# Mutating an antibody Fv against the sulfur reduction protein DsrE

The starting design was an antibody Fv set against the bacterial sulfur reduction protein DsrE, mainly through its heavy-chain loops.

Target sequence: MNVLFIISSDDGETIYNAMRLANVAVKKGDEVRVFMLGKGVLFERAGSEPFDVMGQINQFEGDFYV

Starting design: VH: EVQLVESGGGLVQPGGSLRLSCAASGFESELKPMSWVRQAPGKGPEWVANIGLFGGGIHYVDSVKGRFTISRDNAKNSLYLQMNSLRAEDTAVYYCARGKGSRRYFYYWGQGTLVTVSS VL: DIQMTQSPSSLSASVGDRVTVTCRASEFISNKLNWYQQKPGKAPKVLIYAADKLESGVPSRFSGSGSGTDFTLTISSLQPEDFATYYCQQYYSDSWTFGQGTKLEIK

Predicted structure:
Amino acid sequence: MNVLFIISSDDGETIYNAMRLANVAVKKGDEVRVFMLGKGVLFERAGSEPFDVMGQINQFEGDFYV
Amino acid sequence: EVQLVESGGGLVQPGGSLRLSCAASGFESELKPMSWVRQAPGKGPEWVANIGLFGGGIHYVDSVKGRFTISRDNAKNSLYLQMNSLRAEDTAVYYCARGKGSRRYFYYWGQGTLVTVSS
Amino acid sequence: DIQMTQSPSSLSASVGDRVTVTCRASEFISNKLNWYQQKPGKAPKVLIYAADKLESGVPSRFSGSGSGTDFTLTISSLQPEDFATYYCQQYYSDSWTFGQGTKLEIK
Repeated sequence: MNVLFIISSDDGETIYNAMRLANVAVKKGDEVRVFMLGKGVLFERAGSEPFDVMGQINQFEGDFYV
Repeated sequence: EVQLVESGGGLVQPGGSLRLSCAASGFESELKPMSWVRQAPGKGPEWVANIGLFGGGIHYVDSVKGRFTISRDNAKNSLYLQMNSLRAEDTAVYYCARGKGSRRYFYYWGQGTLVTVSS
Repeated sequence: DIQMTQSPSSLSASVGDRVTVTCRASEFISNKLNWYQQKPGKAPKVLIYAADKLESGVPSRFSGSGSGTDFTLTISSLQPEDFATYYCQQYYSDSWTFGQGTKLEIK
């Protein structure tokens, strides 16, 4: 299946859970694209305990766009 | 056109160091995990290391842990392998490689750079 | 680490033959297996991904099957350009491993 994630929020929990779902989709064999738009481009500073945003992003194996 | 180009290989004595580089060009703006794969003369390929989109999620084959360091610079579209404490068994052609789409495989490969470790 | 054992190590066959090569994982790897072809002096080229999916641009005479620990690559009608070495590779664990290869020689 082809899945598109558009992330326009800088909320750490939101980004974390979206990327966790994107990673599950990739592991299930889906073709996944993630686009970081608007406030979503702030993802590098969005994480906080317990939401390791960059941990989820660094394991992502689909196409990631900033 | 899409290209991966390795450089930095050469002849080095045991215990020496080399730094390999891989320049990526022709890809669109997507970020992908990247890898080093090596192949000794007359042998099959051996995965060496993987690195995630922003420098985390690093894994190494056991035989190079503590000696090799993978890194990347996304602003330069470049991948690196710092190789220290080199041994004869590290002699190989070193390839950088990455996947295509969401598939976990090696689709794009460079031409390779030869590392020879000999006394 | 997960060891990948290929059989046979080498074989000879004629143009038009059906060729089968196998790959066995030392532990369960689901369908997380790729097949590559490598010709002398060239980097490997992916043929099959996720055990049984044909990569775009690869001839349909190539097919893959299997799941769990036992996997097969089949060439239904061997062509002269299929002279190469074939490798399986697992990505189930964080330590990816290749098989030792099967060298296909055309008579």

Residues are numbered sequentially along each chain, not by an antibody scheme. All structures and binding changes here were predicted by computation, and none was measured.

In the heavy chain, CDR-H1 lay along the target strand from Asp63 to Tyr65. CDR-H2 rested on a hydrophobic patch of target Phe43, Met54, Ile57, Phe60 and Phe64, while its backbone hydrogen-bonded to target Asn58. CDR-H3 formed salt bridges with target Glu31 and Glu61. Light-chain Lys32 added a hydrogen bond to the backbone of target Lys27.

## 1. Light-chain Ser30Asp

Light-chain Ser30Asp ranked about level with the starting design, which remained the current lead. Neither side chain at this CDR-L1 position held a steady target contact. Nearby, light-chain Lys32 lost its hydrogen bond to target Lys27 at no evident cost.

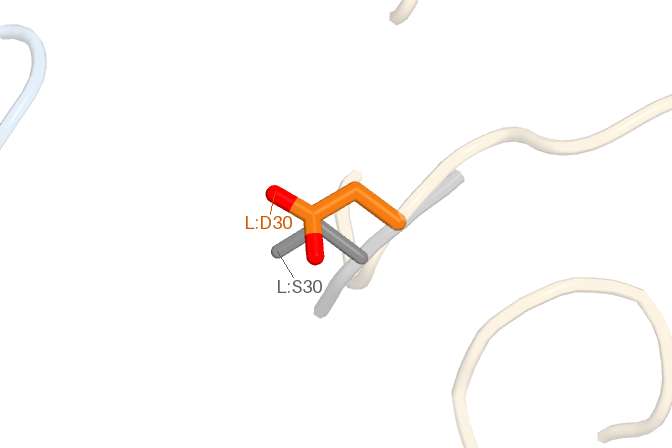
Light-chain Ser30Asp, with the old side chain in gray and the new in orange; target residues, blue in other close-ups, are too distant to appear. The close-ups each come from a single predicted structure, whose polar contacts are dashed; a bond that most other predictions lack is treated as absent in the text.

## 2. Heavy-chain Pro33Arg and light-chain Tyr92Asp

With heavy-chain Pro33Arg and light-chain Tyr92Asp, computed binding went up, and both were carried forward. The CDR-H1 proline had touched only target Glu61. The longer arginine also reached target Gln59 and Phe60 and hydrogen-bonded to the Asn58 backbone. Light-chain position 92 made no lasting contact either way, so arginine was the likelier contributor, though neither mutation was tested alone.

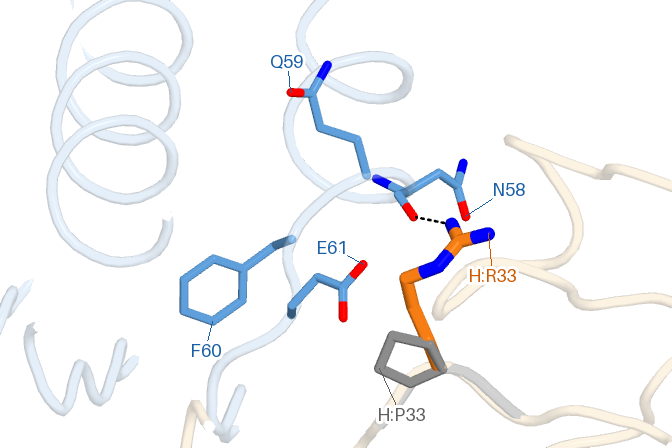
Heavy-chain Pro33Arg with target Asn58, Gln59, Phe60 and Glu61.

## 3. Heavy-chain Gly55Tyr and Gly56Tyr

The variant with heavy-chain Gly55Tyr and Gly56Tyr scored below the current lead. Both CDR-H2 positions lost their backbone hydrogen bonds to target Asn58, although Tyr56 leaned on target Met54 and Asn58. Glycine permits backbone angles that other residues disfavor, and this loop may have needed them.

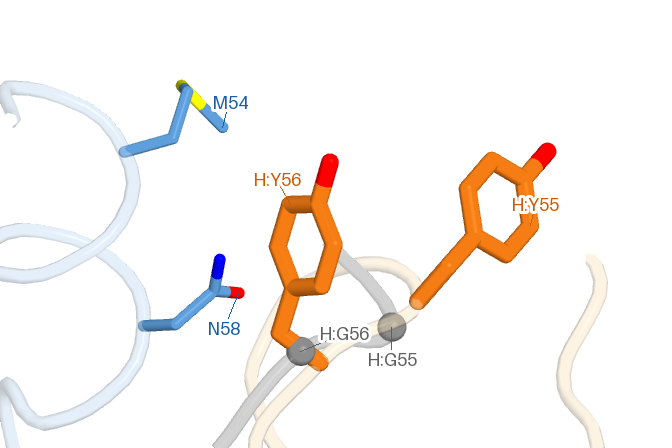
Heavy-chain Gly55Tyr and Gly56Tyr beside target Met54 and Asn58.

## 4. Heavy-chain Phe54Leu and Arg103Pro

Heavy-chain Phe54Leu together with Arg103Pro ranked lower. Leucine still covered much of the hydrophobic patch but no longer reached target Phe64, while proline gave up the CDR-H3 salt bridge to target Glu31. Either loss could have mattered.

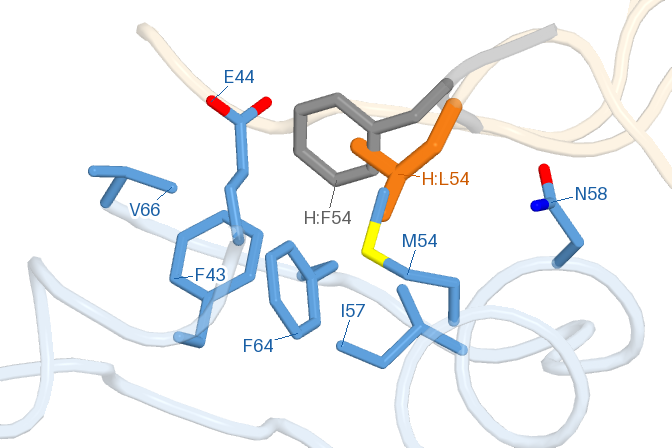
Heavy-chain Phe54Leu among target Phe43, Met54, Ile57 and Phe64.

## 5. Heavy-chain Ser102Asn

Computed binding went down sharply with heavy-chain Ser102Asn. The CDR-H3 serine had nestled against target Val26 and Glu31 and hydrogen-bonded to the Val32 backbone. Asparagine kept those neighbors but bonded to the backbone of target Asp30 instead. This suggested a tight site, suited to a short hydroxyl rather than a longer amide.

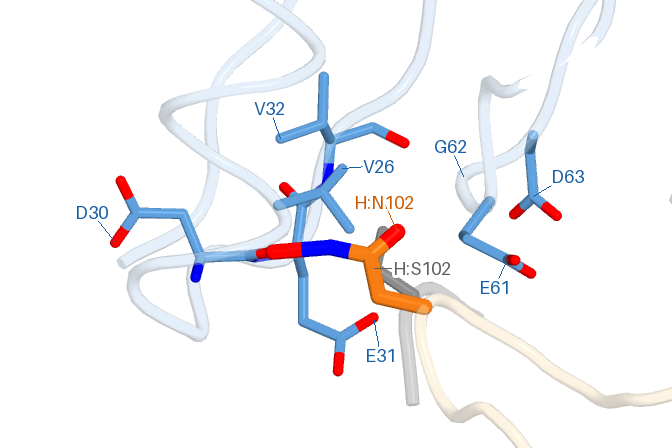
Heavy-chain Ser102Asn with target Val26, Asp30, Glu31 and Val32.

## 6. Heavy-chain Glu30Gln and Gly57Glu

Pairing heavy-chain Glu30Gln with Gly57Glu left the ranking essentially unchanged, and neither was kept. Glutamine removed a negative charge near target Asp63 and hydrogen-bonded to both Asp63 and Tyr65. The new CDR-H2 glutamate settled against target Asn58 and Gln59. The contacts did not explain why these apparent gains brought no benefit.

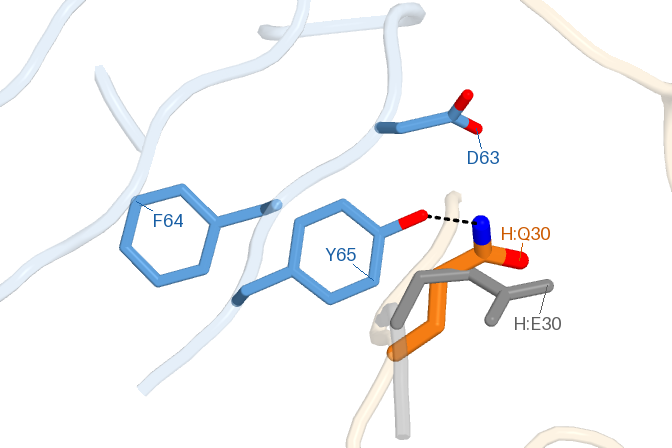
Heavy-chain Glu30Gln alongside target Asp63, Phe64 and Tyr65.

## 7. Heavy-chain Gly101Tyr and Ser102Thr

Heavy-chain Gly101Tyr plus Ser102Thr scored below the current lead. The tyrosine, like the glycine before it, only grazed the target. Threonine preserved serine's contacts, added a hydrogen bond to target Glu31 and touched Asp30 and Gly62. Its extra methyl group may have crowded the site, but the pairing left the cause open.

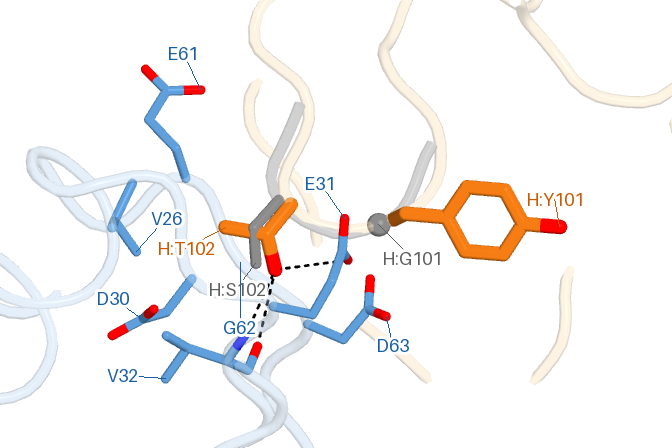
Heavy-chain Gly101Tyr and Ser102Thr near target Val26, Asp30, Glu31 and Gly62.

## 8. Heavy-chain Arg104Tyr and light-chain Ser95Thr

The variant carrying heavy-chain Arg104Tyr and light-chain Ser95Thr ranked higher and became the current lead. Tyrosine gave up the CDR-H3 salt bridge to target Glu61 but lay against both Glu61 and Val26. Heavy-chain Arg33 now formed a salt bridge with that glutamate, so the ring plausibly added nonpolar contact without leaving the charge unpaired. Light-chain position 95 had no stable contact before or after, though its share was not isolated.

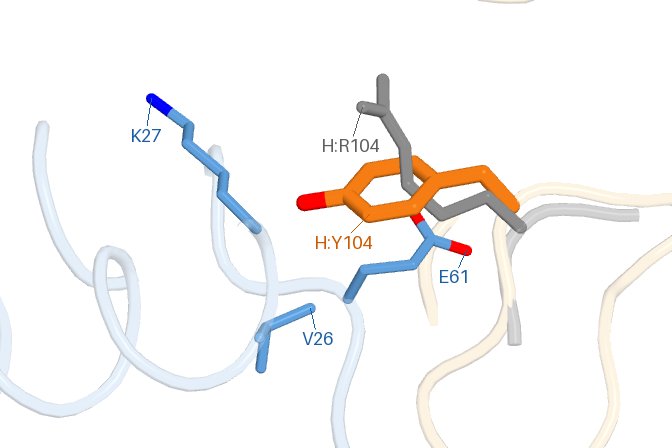
Heavy-chain Arg104Tyr with target Val26, Lys27 and Glu61.

## 9. Heavy-chain Leu31Tyr

Heavy-chain Leu31Tyr scored above the current lead and was carried forward. The CDR-H1 leucine had rested on target Phe64, whereas tyrosine spanned Phe64 and Val66. Broader hydrophobic coverage probably accounted for the gain, even though heavy-chain Leu53 lost touch with target Ile57.

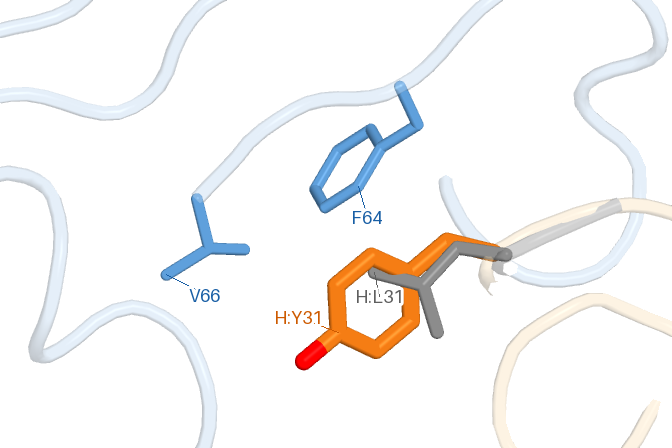
Heavy-chain Leu31Tyr beside target Phe64 and Val66.

## 10. Heavy-chain Lys32Ser and Arg33Tyr

With heavy-chain Lys32Ser and Arg33Tyr, the design ranked far lower. Lysine had formed a salt bridge with target Asp63 and hydrogen bonds to the Glu61 and Gly62 backbone, while arginine had paired with Glu61. The variant could not be placed reliably on the target, so its contacts were unknown. Removing both positive charges opposite an acidic surface was a likely cause.

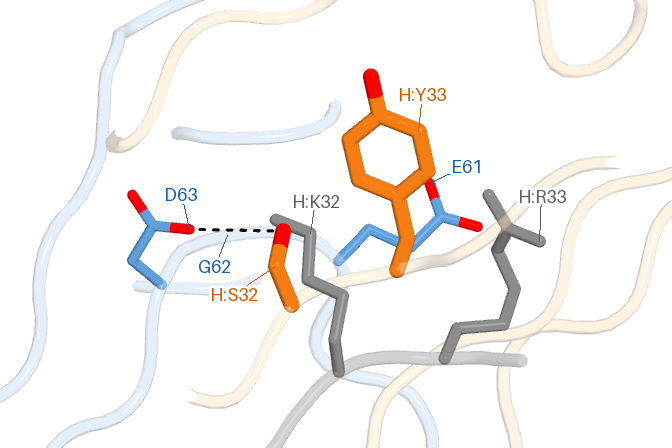
Heavy-chain Lys32Ser and Arg33Tyr with target Glu61, Gly62 and Asp63.

## 11. Heavy-chain Gly52Asn and Gly101Tyr

Computed binding went down when heavy-chain Gly52Asn was combined with Gly101Tyr. Asparagine hydrogen-bonded to the backbone of target Asn58, but neighboring heavy-chain Leu53 lost its own bond to Asn58 and shifted its packing from target Phe60 to Ile57 and Asn58. The tyrosine again hardly met the target. A disturbed CDR-H2 was one possible explanation.

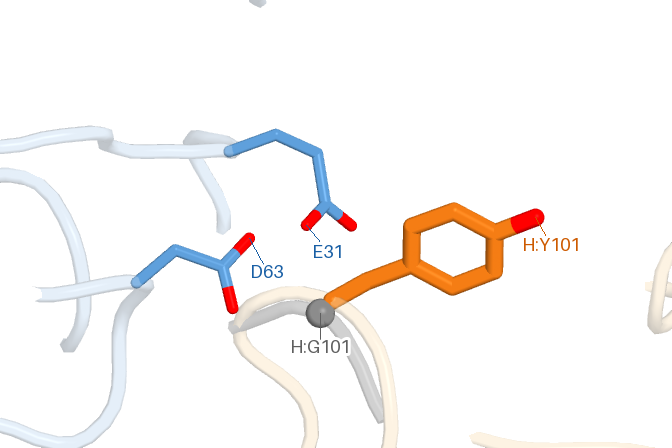
Heavy-chain Gly101Tyr near target Glu31 and Asp63.

## 12. Heavy-chain Gly55Thr and Tyr104Phe

Heavy-chain Gly55Thr with Tyr104Phe ranked lower than the current lead. Phenylalanine kept the contacts with target Val26 and Glu61, whereas threonine lost glycine's backbone hydrogen bond to target Asn58. This echoed variant 3 and pointed toward the glycine, without excluding a role for the missing tyrosine hydroxyl.

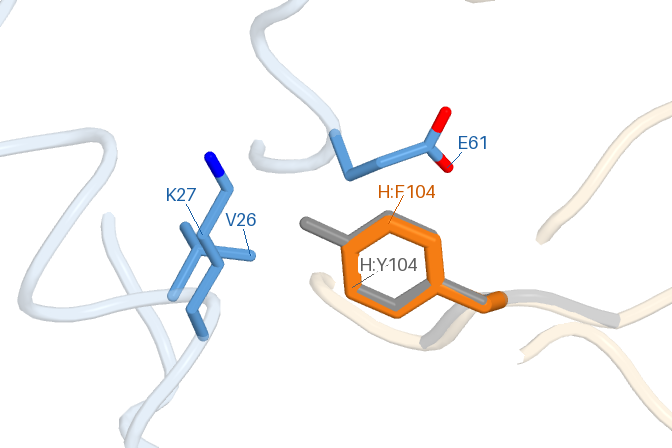
Heavy-chain Tyr104Phe with target Val26, Lys27 and Glu61.

## 13. Heavy-chain Lys32Arg

Heavy-chain Lys32Arg scored on a par with the current lead and was not adopted. Arginine retained the salt bridge to target Asp63 and added one to Glu61, but lost lysine's hydrogen bonds to the target backbone. The exchange appeared to balance out.

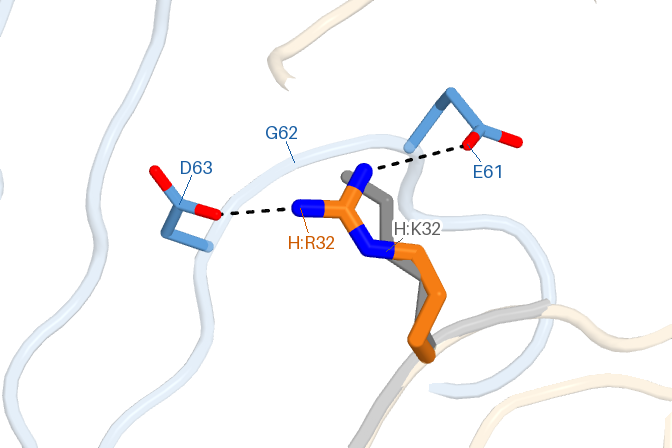
Heavy-chain Lys32Arg beside target Glu61, Gly62 and Asp63.

## 14. Heavy-chain Phe54Ile

Computed binding held about steady with heavy-chain Phe54Ile, so phenylalanine stayed. Isoleucine contacted target Phe43, Met54, Ile57 and Asn58 but missed Phe64, and heavy-chain Leu53 regained target Ile57. Since losing Phe64 was tolerated here, heavy-chain Arg103Pro became the stronger suspect in variant 4.

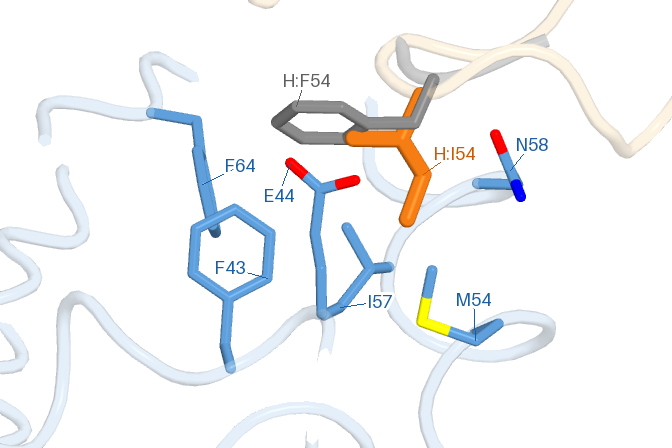
Heavy-chain Phe54Ile among target Phe43, Met54, Ile57, Asn58 and Phe64.

## 15. Heavy-chain Arg33Tyr

On its own, heavy-chain Arg33Tyr scored far below the current lead. Tyrosine still lay against target Glu61 but could not form the salt bridge, which suggested that charge mattered more than bulk here. This mutation could account for much of the drop in variant 10.

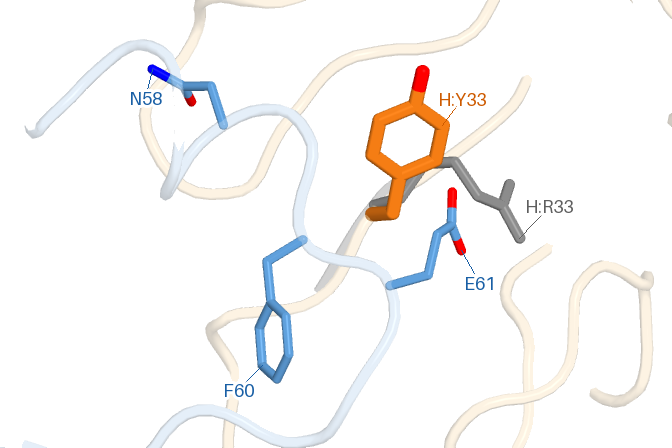
Heavy-chain Arg33Tyr with target Asn58, Phe60 and Glu61.

## 16. Heavy-chain Tyr104Trp

The heavy-chain Tyr104Trp variant ranked about the same, leaving the current lead in place. Tryptophan maintained contact with target Val26 and Glu61 and extended to Lys27. The site seemed to accept a larger ring without rewarding it.

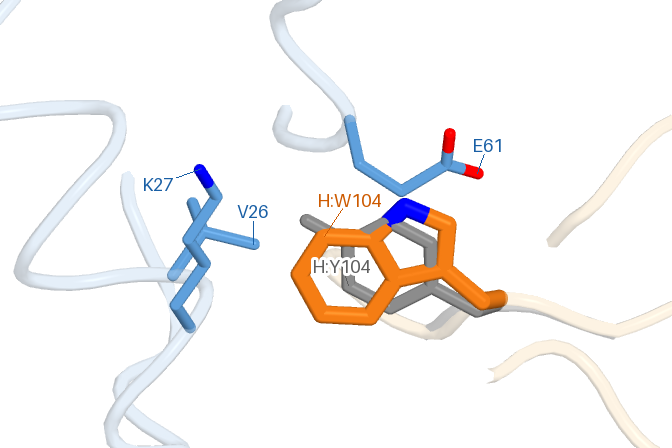
Heavy-chain Tyr104Trp beside target Val26, Lys27 and Glu61.

## 17. Heavy-chain Gly101Phe

Heavy-chain Gly101Phe made little difference to computed binding and was not kept. Like glycine, phenylalanine only brushed target Glu31 and Glu61 through Asp63, while heavy-chain Ser102 gained a hydrogen bond to Glu31. Tolerance of a ring hinted that the partner mutations had hurt variants 7 and 11, although tyrosine was never tried alone here.

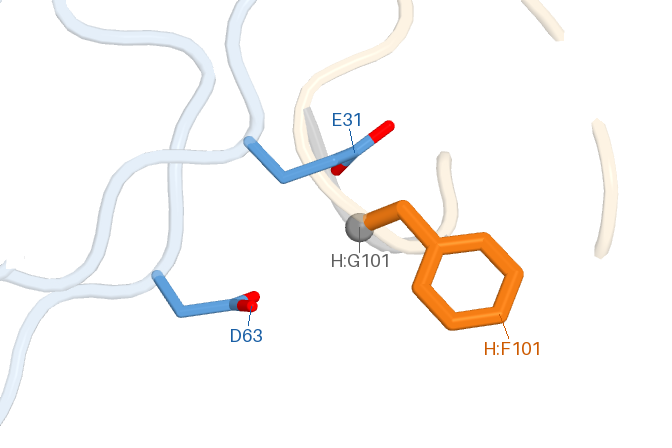
Heavy-chain Gly101Phe near target Glu31 and Asp63.

## 18. Heavy-chain Gly56His and Ser102Leu

Together, heavy-chain Gly56His and Ser102Leu ranked far lower. The predicted placement was too uncertain to assign new contacts. Glycine had hydrogen-bonded to target Asn58 and serine to the target Val32 backbone. The drop fitted earlier signs that both sites favored small residues, but could not be divided between them.

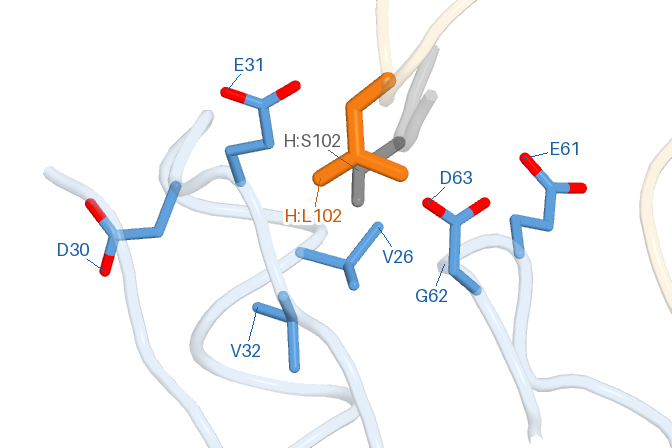
Heavy-chain Ser102Leu with target Val26, Asp30, Glu31 and Val32.

## The resulting design

The best design overall was variant 9: VH: EVQLVESGGGLVQPGGSLRLSCAASGFESEYKRMSWVRQAPGKGPEWVANIGLFGGGIHYVDSVKGRFTISRDNAKNSLYLQMNSLRAEDTAVYYCARGKGSRYYFYYWGQGTLVTVSS VL: DIQMTQSPSSLSASVGDRVTVTCRASEFISNKLNWYQQKPGKAPKVLIYAADKLESGVPSRFSGSGSGTDFTLTISSLQPEDFATYYCQQYDSDTWTFGQGTKLEIK

It carried heavy-chain Leu31Tyr, Pro33Arg and Arg104Tyr, along with light-chain Tyr92Asp and Ser95Thr. It ranked far higher than the starting design, and its confidently predicted interface ran through the three heavy-chain CDRs.

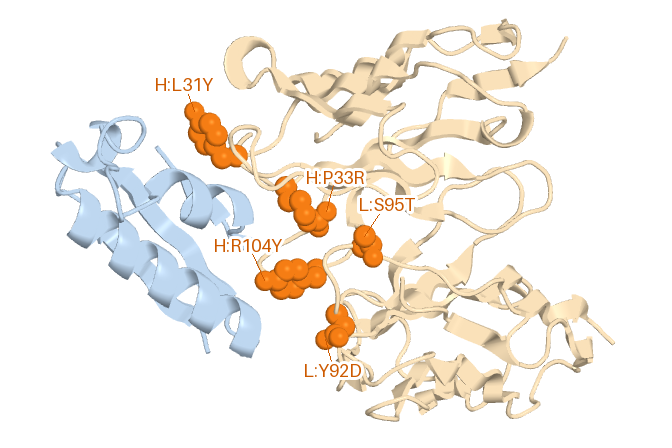
The whole final complex, with the target in pale blue, the binder in pale orange and side chains that differ from the start as orange spheres.

## What DsrE wants from a binder

The predictions favored positive charge opposite target Glu61 and Asp63: arginine at heavy-chain position 33, and lysine or arginine at 32. Heavy-chain Arg103, facing target Glu31, was probably also worth keeping.

For the nonpolar surfaces, they favored heavy-chain Tyr31 over target Phe64 and Val66, and tyrosine or tryptophan at heavy-chain position 104 against target Val26. Phenylalanine and isoleucine served about equally at heavy-chain position 54, beside Leu53 on the hydrophobic patch.

Small residues appeared to suit the close approaches, most clearly heavy-chain Ser102 at the target Val32 backbone. Heavy-chain Gly52, Gly55 and Gly56 around target Asn58 also looked best left alone, though that evidence came only from paired mutations. The changes to avoid, by these predictions, were enlarging heavy-chain Ser102, adding side chains to those glycines and removing the charge of heavy-chain Arg33.